# Recognition of a bacterial DUF4258 protein by a helical minibinder

The target, a bacterial DUF4258 domain-containing protein, poses a problem of mixed chemistry. Its site exposes aliphatic and aromatic side chains on β-strands, alongside polar groups and many arginines and lysines. A partner must cover the nonpolar surface while compensating any polar group that it deprives of water. The candidates here are variants of a 66-residue minibinder that meets the site with two helices.

Target sequence: MEDKPTTYNVAITVNDHSISTVRIGRHYLMKHASYMNDQLILELVKILDGGNFPVNSTTNGIDYYVADVILDDPGKIYRIIWLFEGESLEILGVINTYRRKKKGKS

Starting binder sequence: MTREMIILQTALDALQSKMNVLMYELFKLEEAGTDKARLMEVAREYSGYQDTFEEVDALFNEAAAQ

Structure prediction before any mutation:
């Protein structure tokens, strides 16, 4: 059964926000536990460092961000979905991660 | 882009937007820890959208490879 989101300390900059904390939701474990864990998700988040990303969608005043990231296997593209939290936008909340389809002939 | 790719991309964008809202709701329900029935209901709904997204994504990539 799912626990509360986990919390990790970091020191990165995303969309010019100084991020000190990453919070990771538990839902990815229901469908993606065979290949995803918090440490992999933290690696994906650290790749965002120095990046500026457009808002993917806005609903009820919440801006959602999405990035497709490749780590070390070019056939595996990871999608990470996040939002910013905290009074100074110092928290990056990862609400989902999953692997997208294998790389095609593009 | 072909017309097919435009249609599929539009569907992917809409699916992602819906999934974002459901995932944020799951995130909040996980944090609160007080409504497991609602959490499972939202998780099932999300799972259906994720399955559809994966199917459409495969069609988009197939179309893009042509």

Every structure here is predicted, and every statement about binding is inferred from those structures, with nothing measured. Each mutant is compared with the template, the best design up to that point.

## 1. Phe53→Tyr

The change Phe53→Tyr, in the binder's second helix, is predicted to boost binding. Phenylalanine rests against target Tyr98, whereas tyrosine hydrogen-bonds to target Arg79. Binder Met23 and Asn61 also gain contacts with target Ile81 and Lys103, respectively, while binder Gln16 loses its hydrogen bond to Tyr98. The added hydroxyl probably suits a ring lying within reach of an arginine. This mutant becomes the template.

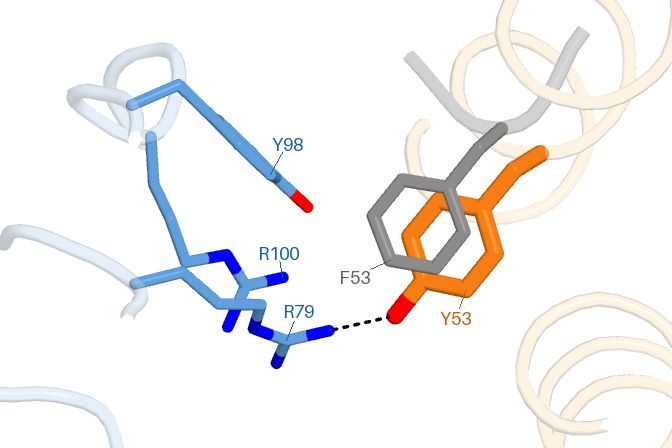
Phe53→Tyr beside target Arg79, Tyr98 and Arg100, with the old side chain gray, the new one orange and target residues blue. Only one of the repeated predictions is pictured each time, with dashes for its possible hydrogen bonds; a bond that most other predictions lack is treated as absent in the text.

## 2. Asp57→Asn

With Asp57→Asn, one turn farther along the second helix, predicted affinity is essentially unchanged. Aspartate forms a salt bridge with target Arg100, which the neutral amide only grazes. The ion pair may be worth little, as is common when water competes for both charges. The template keeps Asp57.

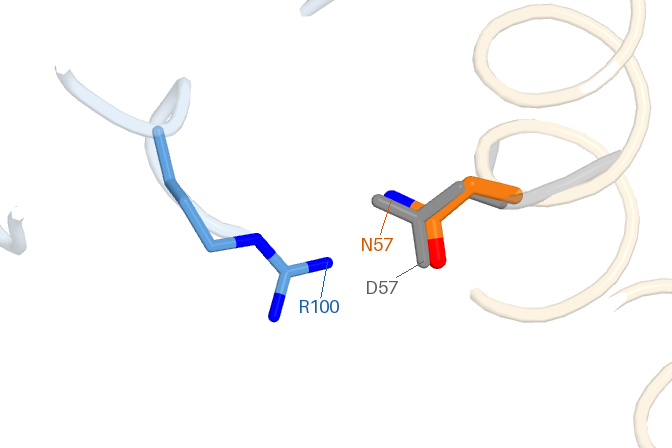
Asp57→Asn beside target Arg100.

## 3. Val21→Leu

Val21→Leu, in the first helix, is predicted to diminish binding greatly. Both side chains lie against target Thr59, but in the mutant, binder Tyr24 loses touch with target Ile95. The longer leucine may fit poorly enough to disturb packing a turn away. Valine stays.

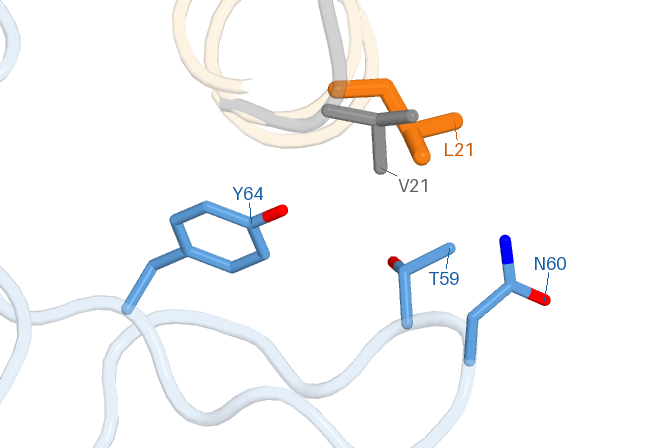
Val21→Leu with target Thr59, Asn60 and Tyr64.

## 4. Ser17→Tyr

The first-helix mutant Ser17→Tyr is far less likely to bind, by the model. Serine only brushes target Ser57 and Thr59, while tyrosine hydrogen-bonds to Thr59. However, binder Tyr24 parts from target Ile95, and binder Lys28 approaches the like charge of target Arg23. Accommodating the ring apparently costs more than the new bond returns, and serine is retained.

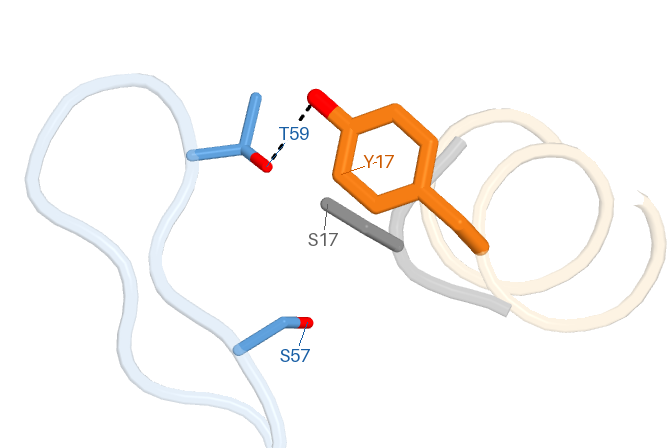
Ser17→Tyr with target Ser57 and Thr59.

## 5. Glu31→Ile

On the change Glu31→Ile, near the end of the first helix, predicted affinity falls steeply. A backbone hydrogen bond to target Lys4 and contact with target Pro5 survive, but isoleucine cannot keep the salt bridge to target Arg23. Binder Met23 also loses target Ile81. This ion pair seems to matter much more than the one at binder position 57. The template is unchanged.

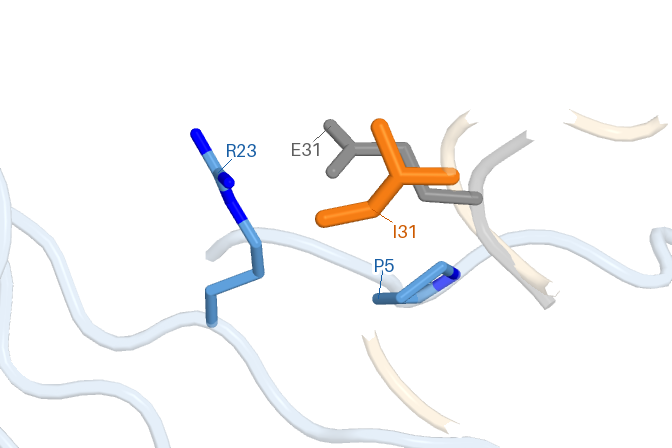
Glu31→Ile with target Pro5 and Arg23.

## 6. Tyr24→Met

The mutant Tyr24→Met is predicted to bind much more weakly. From the first helix, tyrosine lies against target Tyr64, Leu83 and Ile95, a nonpolar patch on the strands. Methionine meets target Ile62 instead, and the binder shifts. Although new contacts form, binder Gln16 loses target Val66 and Arg79, and binder Asn20 loses target Asn56. A flexible chain probably cannot seat the helix as the ring does, so tyrosine remains.

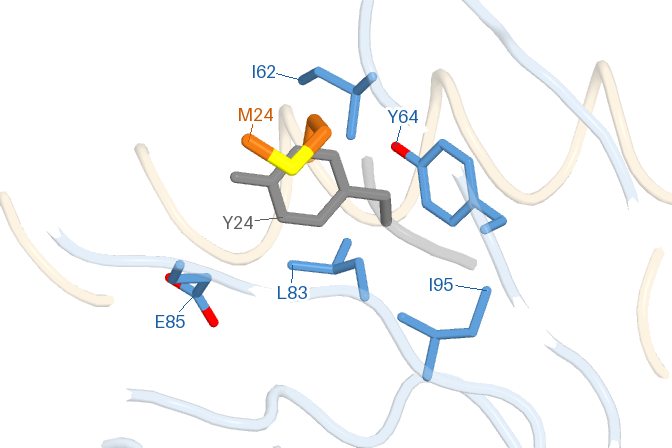
Tyr24→Met among target Ile62, Tyr64, Leu83, Glu85 and Ile95.

## 7. Tyr24→Ile

With Tyr24→Ile, predicted affinity falls sharply. Isoleucine likewise trades the tyrosine's partners for target Ile62. The binder moves, its Gln16 and Asn20 lose the same contacts as before, and its second helix makes new hydrogen bonds to target Asn96 and the Ile95 backbone. Hydrophobicity without the ring's reach appears insufficient, and the change is dropped.

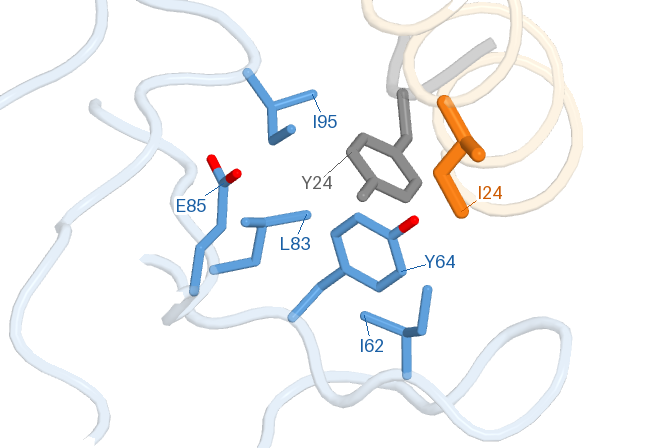
Tyr24→Ile among target Ile62, Tyr64, Leu83, Glu85 and Ile95.

## 8. Tyr24→Phe

Tyr24→Phe, which removes only a hydroxyl, is predicted to diminish binding severely. The ring keeps target Tyr64 and Leu83 and adds Ile62, but no longer reaches Ile95. All three replacements lose that contact, suggesting that the full length of tyrosine matters, though the contacts do not fully explain so large a penalty. The template keeps Tyr24.

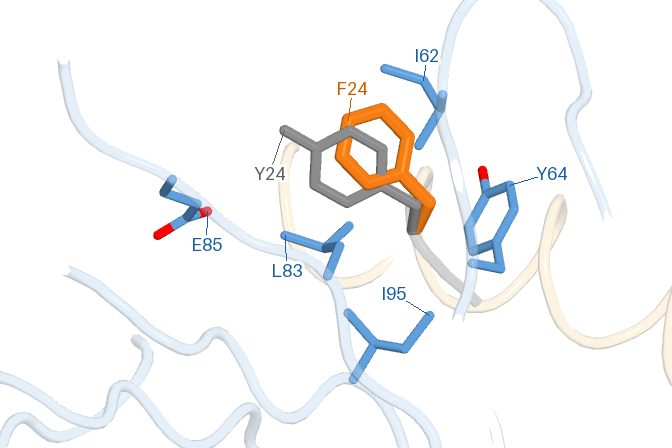
Tyr24→Phe among target Ile62, Tyr64, Leu83, Glu85 and Ile95.

## 9. Leu26→Met

The first-helix mutant Leu26→Met is predicted to bind more tightly. Both residues lean on target His27, so the contacts offer no clear reason. An unbranched chain with a polarizable sulfur may conform better to the imidazole ring. Met26 joins Tyr53 in the template.

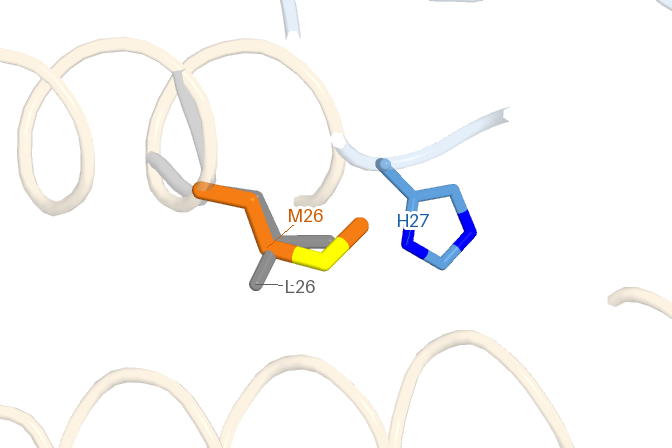
Leu26→Met beside target His27.

## 10. Tyr53→Glu

Tyr53→Glu makes the design less likely to bind, by the model. The hydrogen bond to target Arg79 gives way to a salt bridge with target Arg100. Charge complementarity seems a poor substitute for a long aromatic side chain that delivers a hydroxyl to Arg79. Tyr53 is retained.

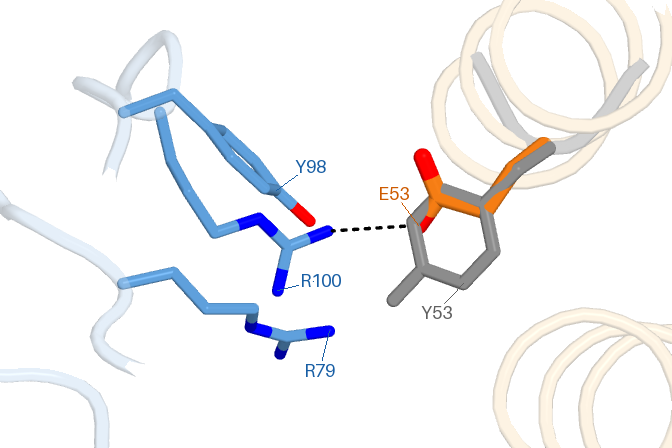
Tyr53→Glu with target Arg79, Tyr98 and Arg100.

## 11. Gln50→His

Gln50→His, in the second helix, leaves predicted affinity about where it was. Glutamine skims target Tyr98 in this template, while histidine sits more fully against it. The closer contact brings no evident net benefit, and the template keeps glutamine.

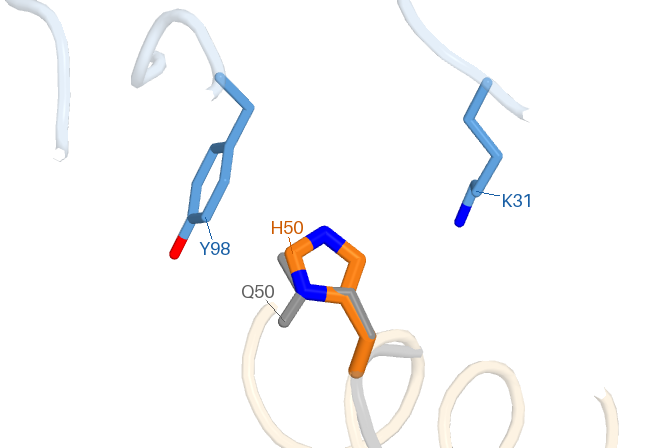
Gln50→His with target Lys31 and Tyr98.

## 12. Met23→Ile

For Met23→Ile, in the first helix, predicted affinity falls a long way. Methionine spans target Ile81, Ile95 and Asn96, of which isoleucine retains only Ile95. Binder Gln16 also loses target Val66 and Arg79, and binder Asn20 its bond to target Asn56. The shorter, β-branched residue presumably cannot stretch across the strands. Methionine stays.

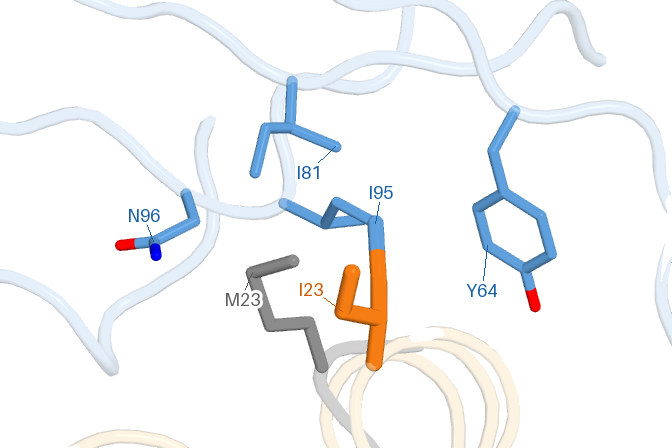
Met23→Ile with target Tyr64, Ile81, Ile95 and Asn96.

## 13. Glu30→Asp

The first-helix mutant Glu30→Asp is predicted to bind far more weakly. Glutamate lies along target Pro5 and Arg26 and hydrogen-bonds to the backbone of target Arg26 and His27. Aspartate manages only hydrogen bonding to His27, and binder Gln16, Asn20 and Tyr24 all lose contacts. Since charge is conserved, the likely cause is reach: the target's backbone cannot easily move to meet a shorter side chain. Glu30 remains.

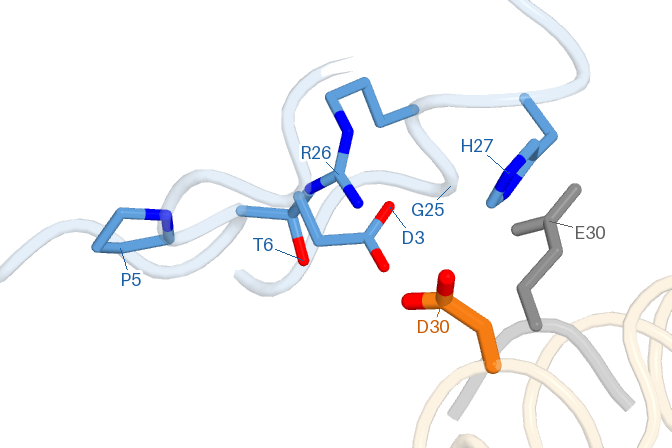
Glu30→Asp with target Asp3, Pro5, Arg26 and His27.

## 14. Phe27→Gln

Phe27→Gln, in the first helix, is predicted to diminish binding greatly. The phenyl ring covers target Pro5, Arg23, Gly25 and Ile95, whereas glutamine makes only glancing contact with target Arg23, Glu85 and Ile95. Binder Met23, Tyr24 and Glu30 lose some of their original packing too. The broad nonpolar ring probably supports its neighbors as well as filling space, and it is kept.

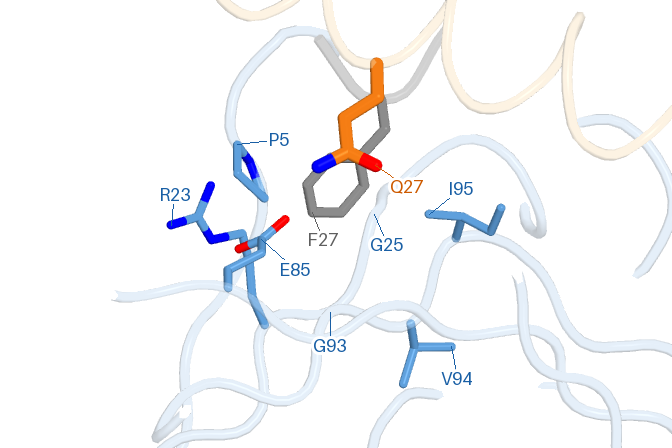
Phe27→Gln among target Pro5, Arg23, Gly25, Glu85 and Ile95.

## 15. Tyr46→Glu

With Tyr46→Glu, in the second helix, predicted affinity rises. Tyrosine touches target His27 and hydrogen-bonds to target Asn96. Glutamate gives up Asn96 but both touches and hydrogen-bonds to His27, while binder Gln50 gains a hydrogen bond to target Tyr98. A carboxylate plausibly suits both the imidazole and its basic surroundings. Glu46 enters the template.

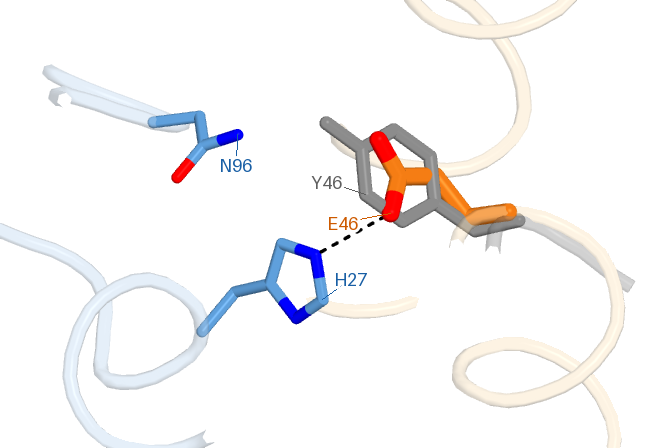
Tyr46→Glu with target His27 and Asn96.

## 16. Asp57→Tyr

The mutant Asp57→Tyr is about as likely to bind as the template, by the model. The ring rests against target Arg100 in place of the salt bridge, and binder Glu54 loses its pairing with target Lys101. Together with the asparagine mutant, this suggests a tolerant position. Asp57 stays.

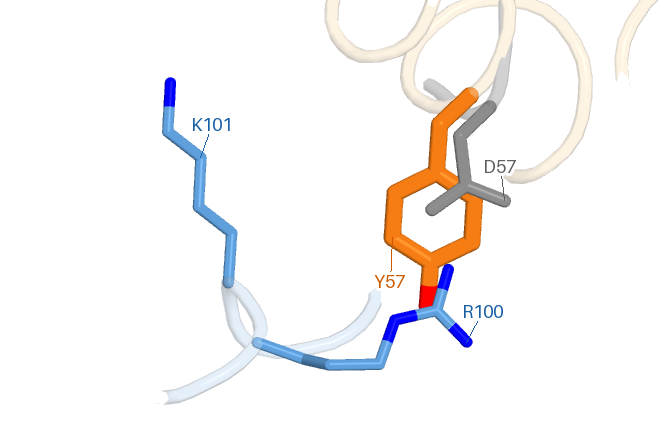
Asp57→Tyr with target Arg100 and Lys101.

## 17. Phe27→Gln with Glu46 present

When Phe27→Gln is made in the template carrying Glu46, predicted affinity falls steeply. Glutamine now hydrogen-bonds to target Arg23, but the ring's packing is gone. Binder Tyr24 loses target Ile95, and binder Glu30 loses target Pro5 and the Arg26 backbone. The polar bond apparently cannot repay the lost nonpolar cover, and phenylalanine is retained.

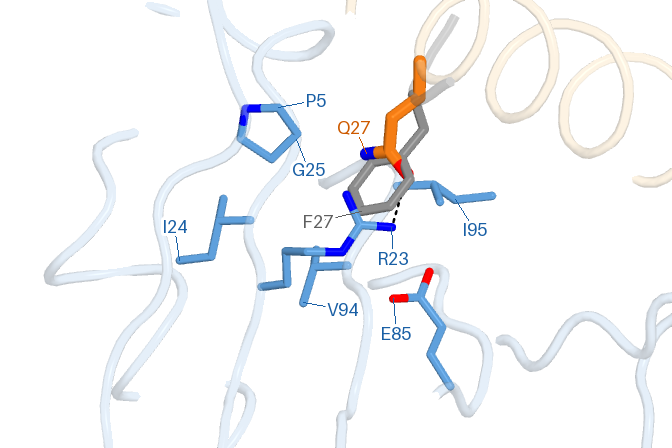
Phe27→Gln among target Pro5, Arg23, Ile24, Gly25 and Ile95.

## 18. Gln16→Tyr

The first-helix mutant Gln16→Tyr is predicted to bind much more weakly. Glutamine contacts target Val66 and hydrogen-bonds to target Arg79, and tyrosine exchanges both for target Ile81. Binder Met23 loses Ile81, and binder Asn20 loses its bond to target Asn56. The ring may be intruding on the methionine's space while abandoning the amide's partners. The change is not kept.

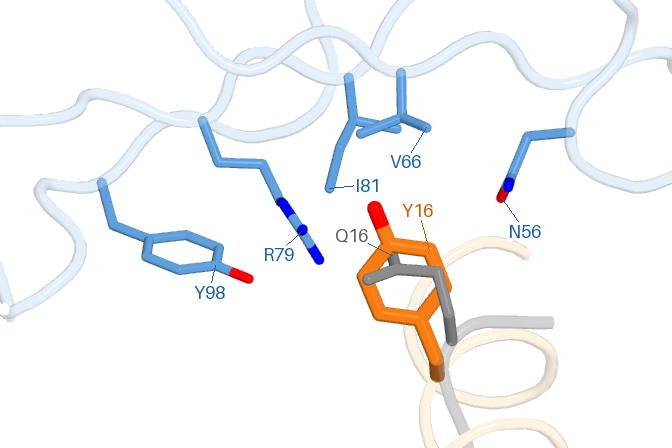
Gln16→Tyr with target Asn56, Val66, Arg79, Ile81 and Tyr98.

## The best design of the series

The best design carries Leu26→Met/Tyr46→Glu/Phe53→Tyr. It is predicted to bind far more tightly than the starting binder, and its interface is modelled with confidence.

Final binder sequence: MTREMIILQTALDALQSKMNVLMYEMFKLEEAGTDKARLMEVAREESGYQDTYEEVDALFNEAAAQ

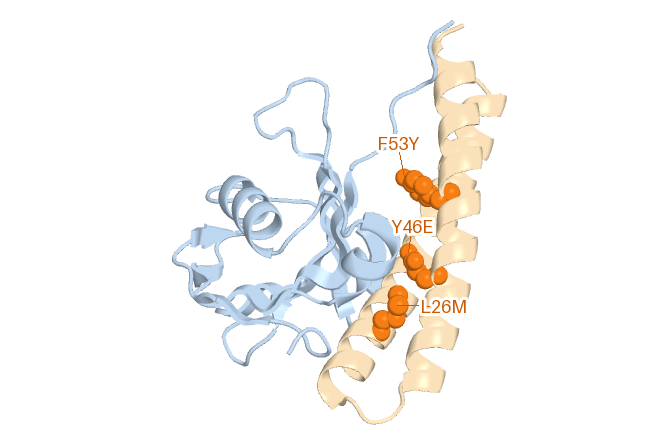
The final complex, with the target pale blue, the binder pale orange and the changed side chains Met26, Glu46 and Tyr53 as orange spheres.

## What the target asks of a binder

The predictions favor a closely fitted core on the binder's first helix: a long, flexible Met23, a tyrosine at 24 and an aromatic Phe27, all converging on target Ile95. Polar side chains flank this core. On one side, binder Gln16 bonds to target Arg79, and binder Asn20, itself never varied, to target Asn56 and Ser57. On the other, binder Glu30 reaches the backbone of target Arg26 and His27, and binder Glu31 pairs with target Arg23.

Around the core, the models prefer methionine at binder position 26 and glutamate at 46, both against target His27, and tyrosine at 53 to reach target Arg79. Binder positions 50 and 57 tolerate the alternatives tried.

The predictions argue against added bulk at binder positions 17 and 21, a ring in place of Gln16, a shorter side chain at 23 or 30, a polar amide at 27 and a nonpolar residue at 31. Even changes usually called conservative, such as Tyr24→Phe and Glu30→Asp, carry large predicted penalties here, so length and shape deserve as much care as chemical class.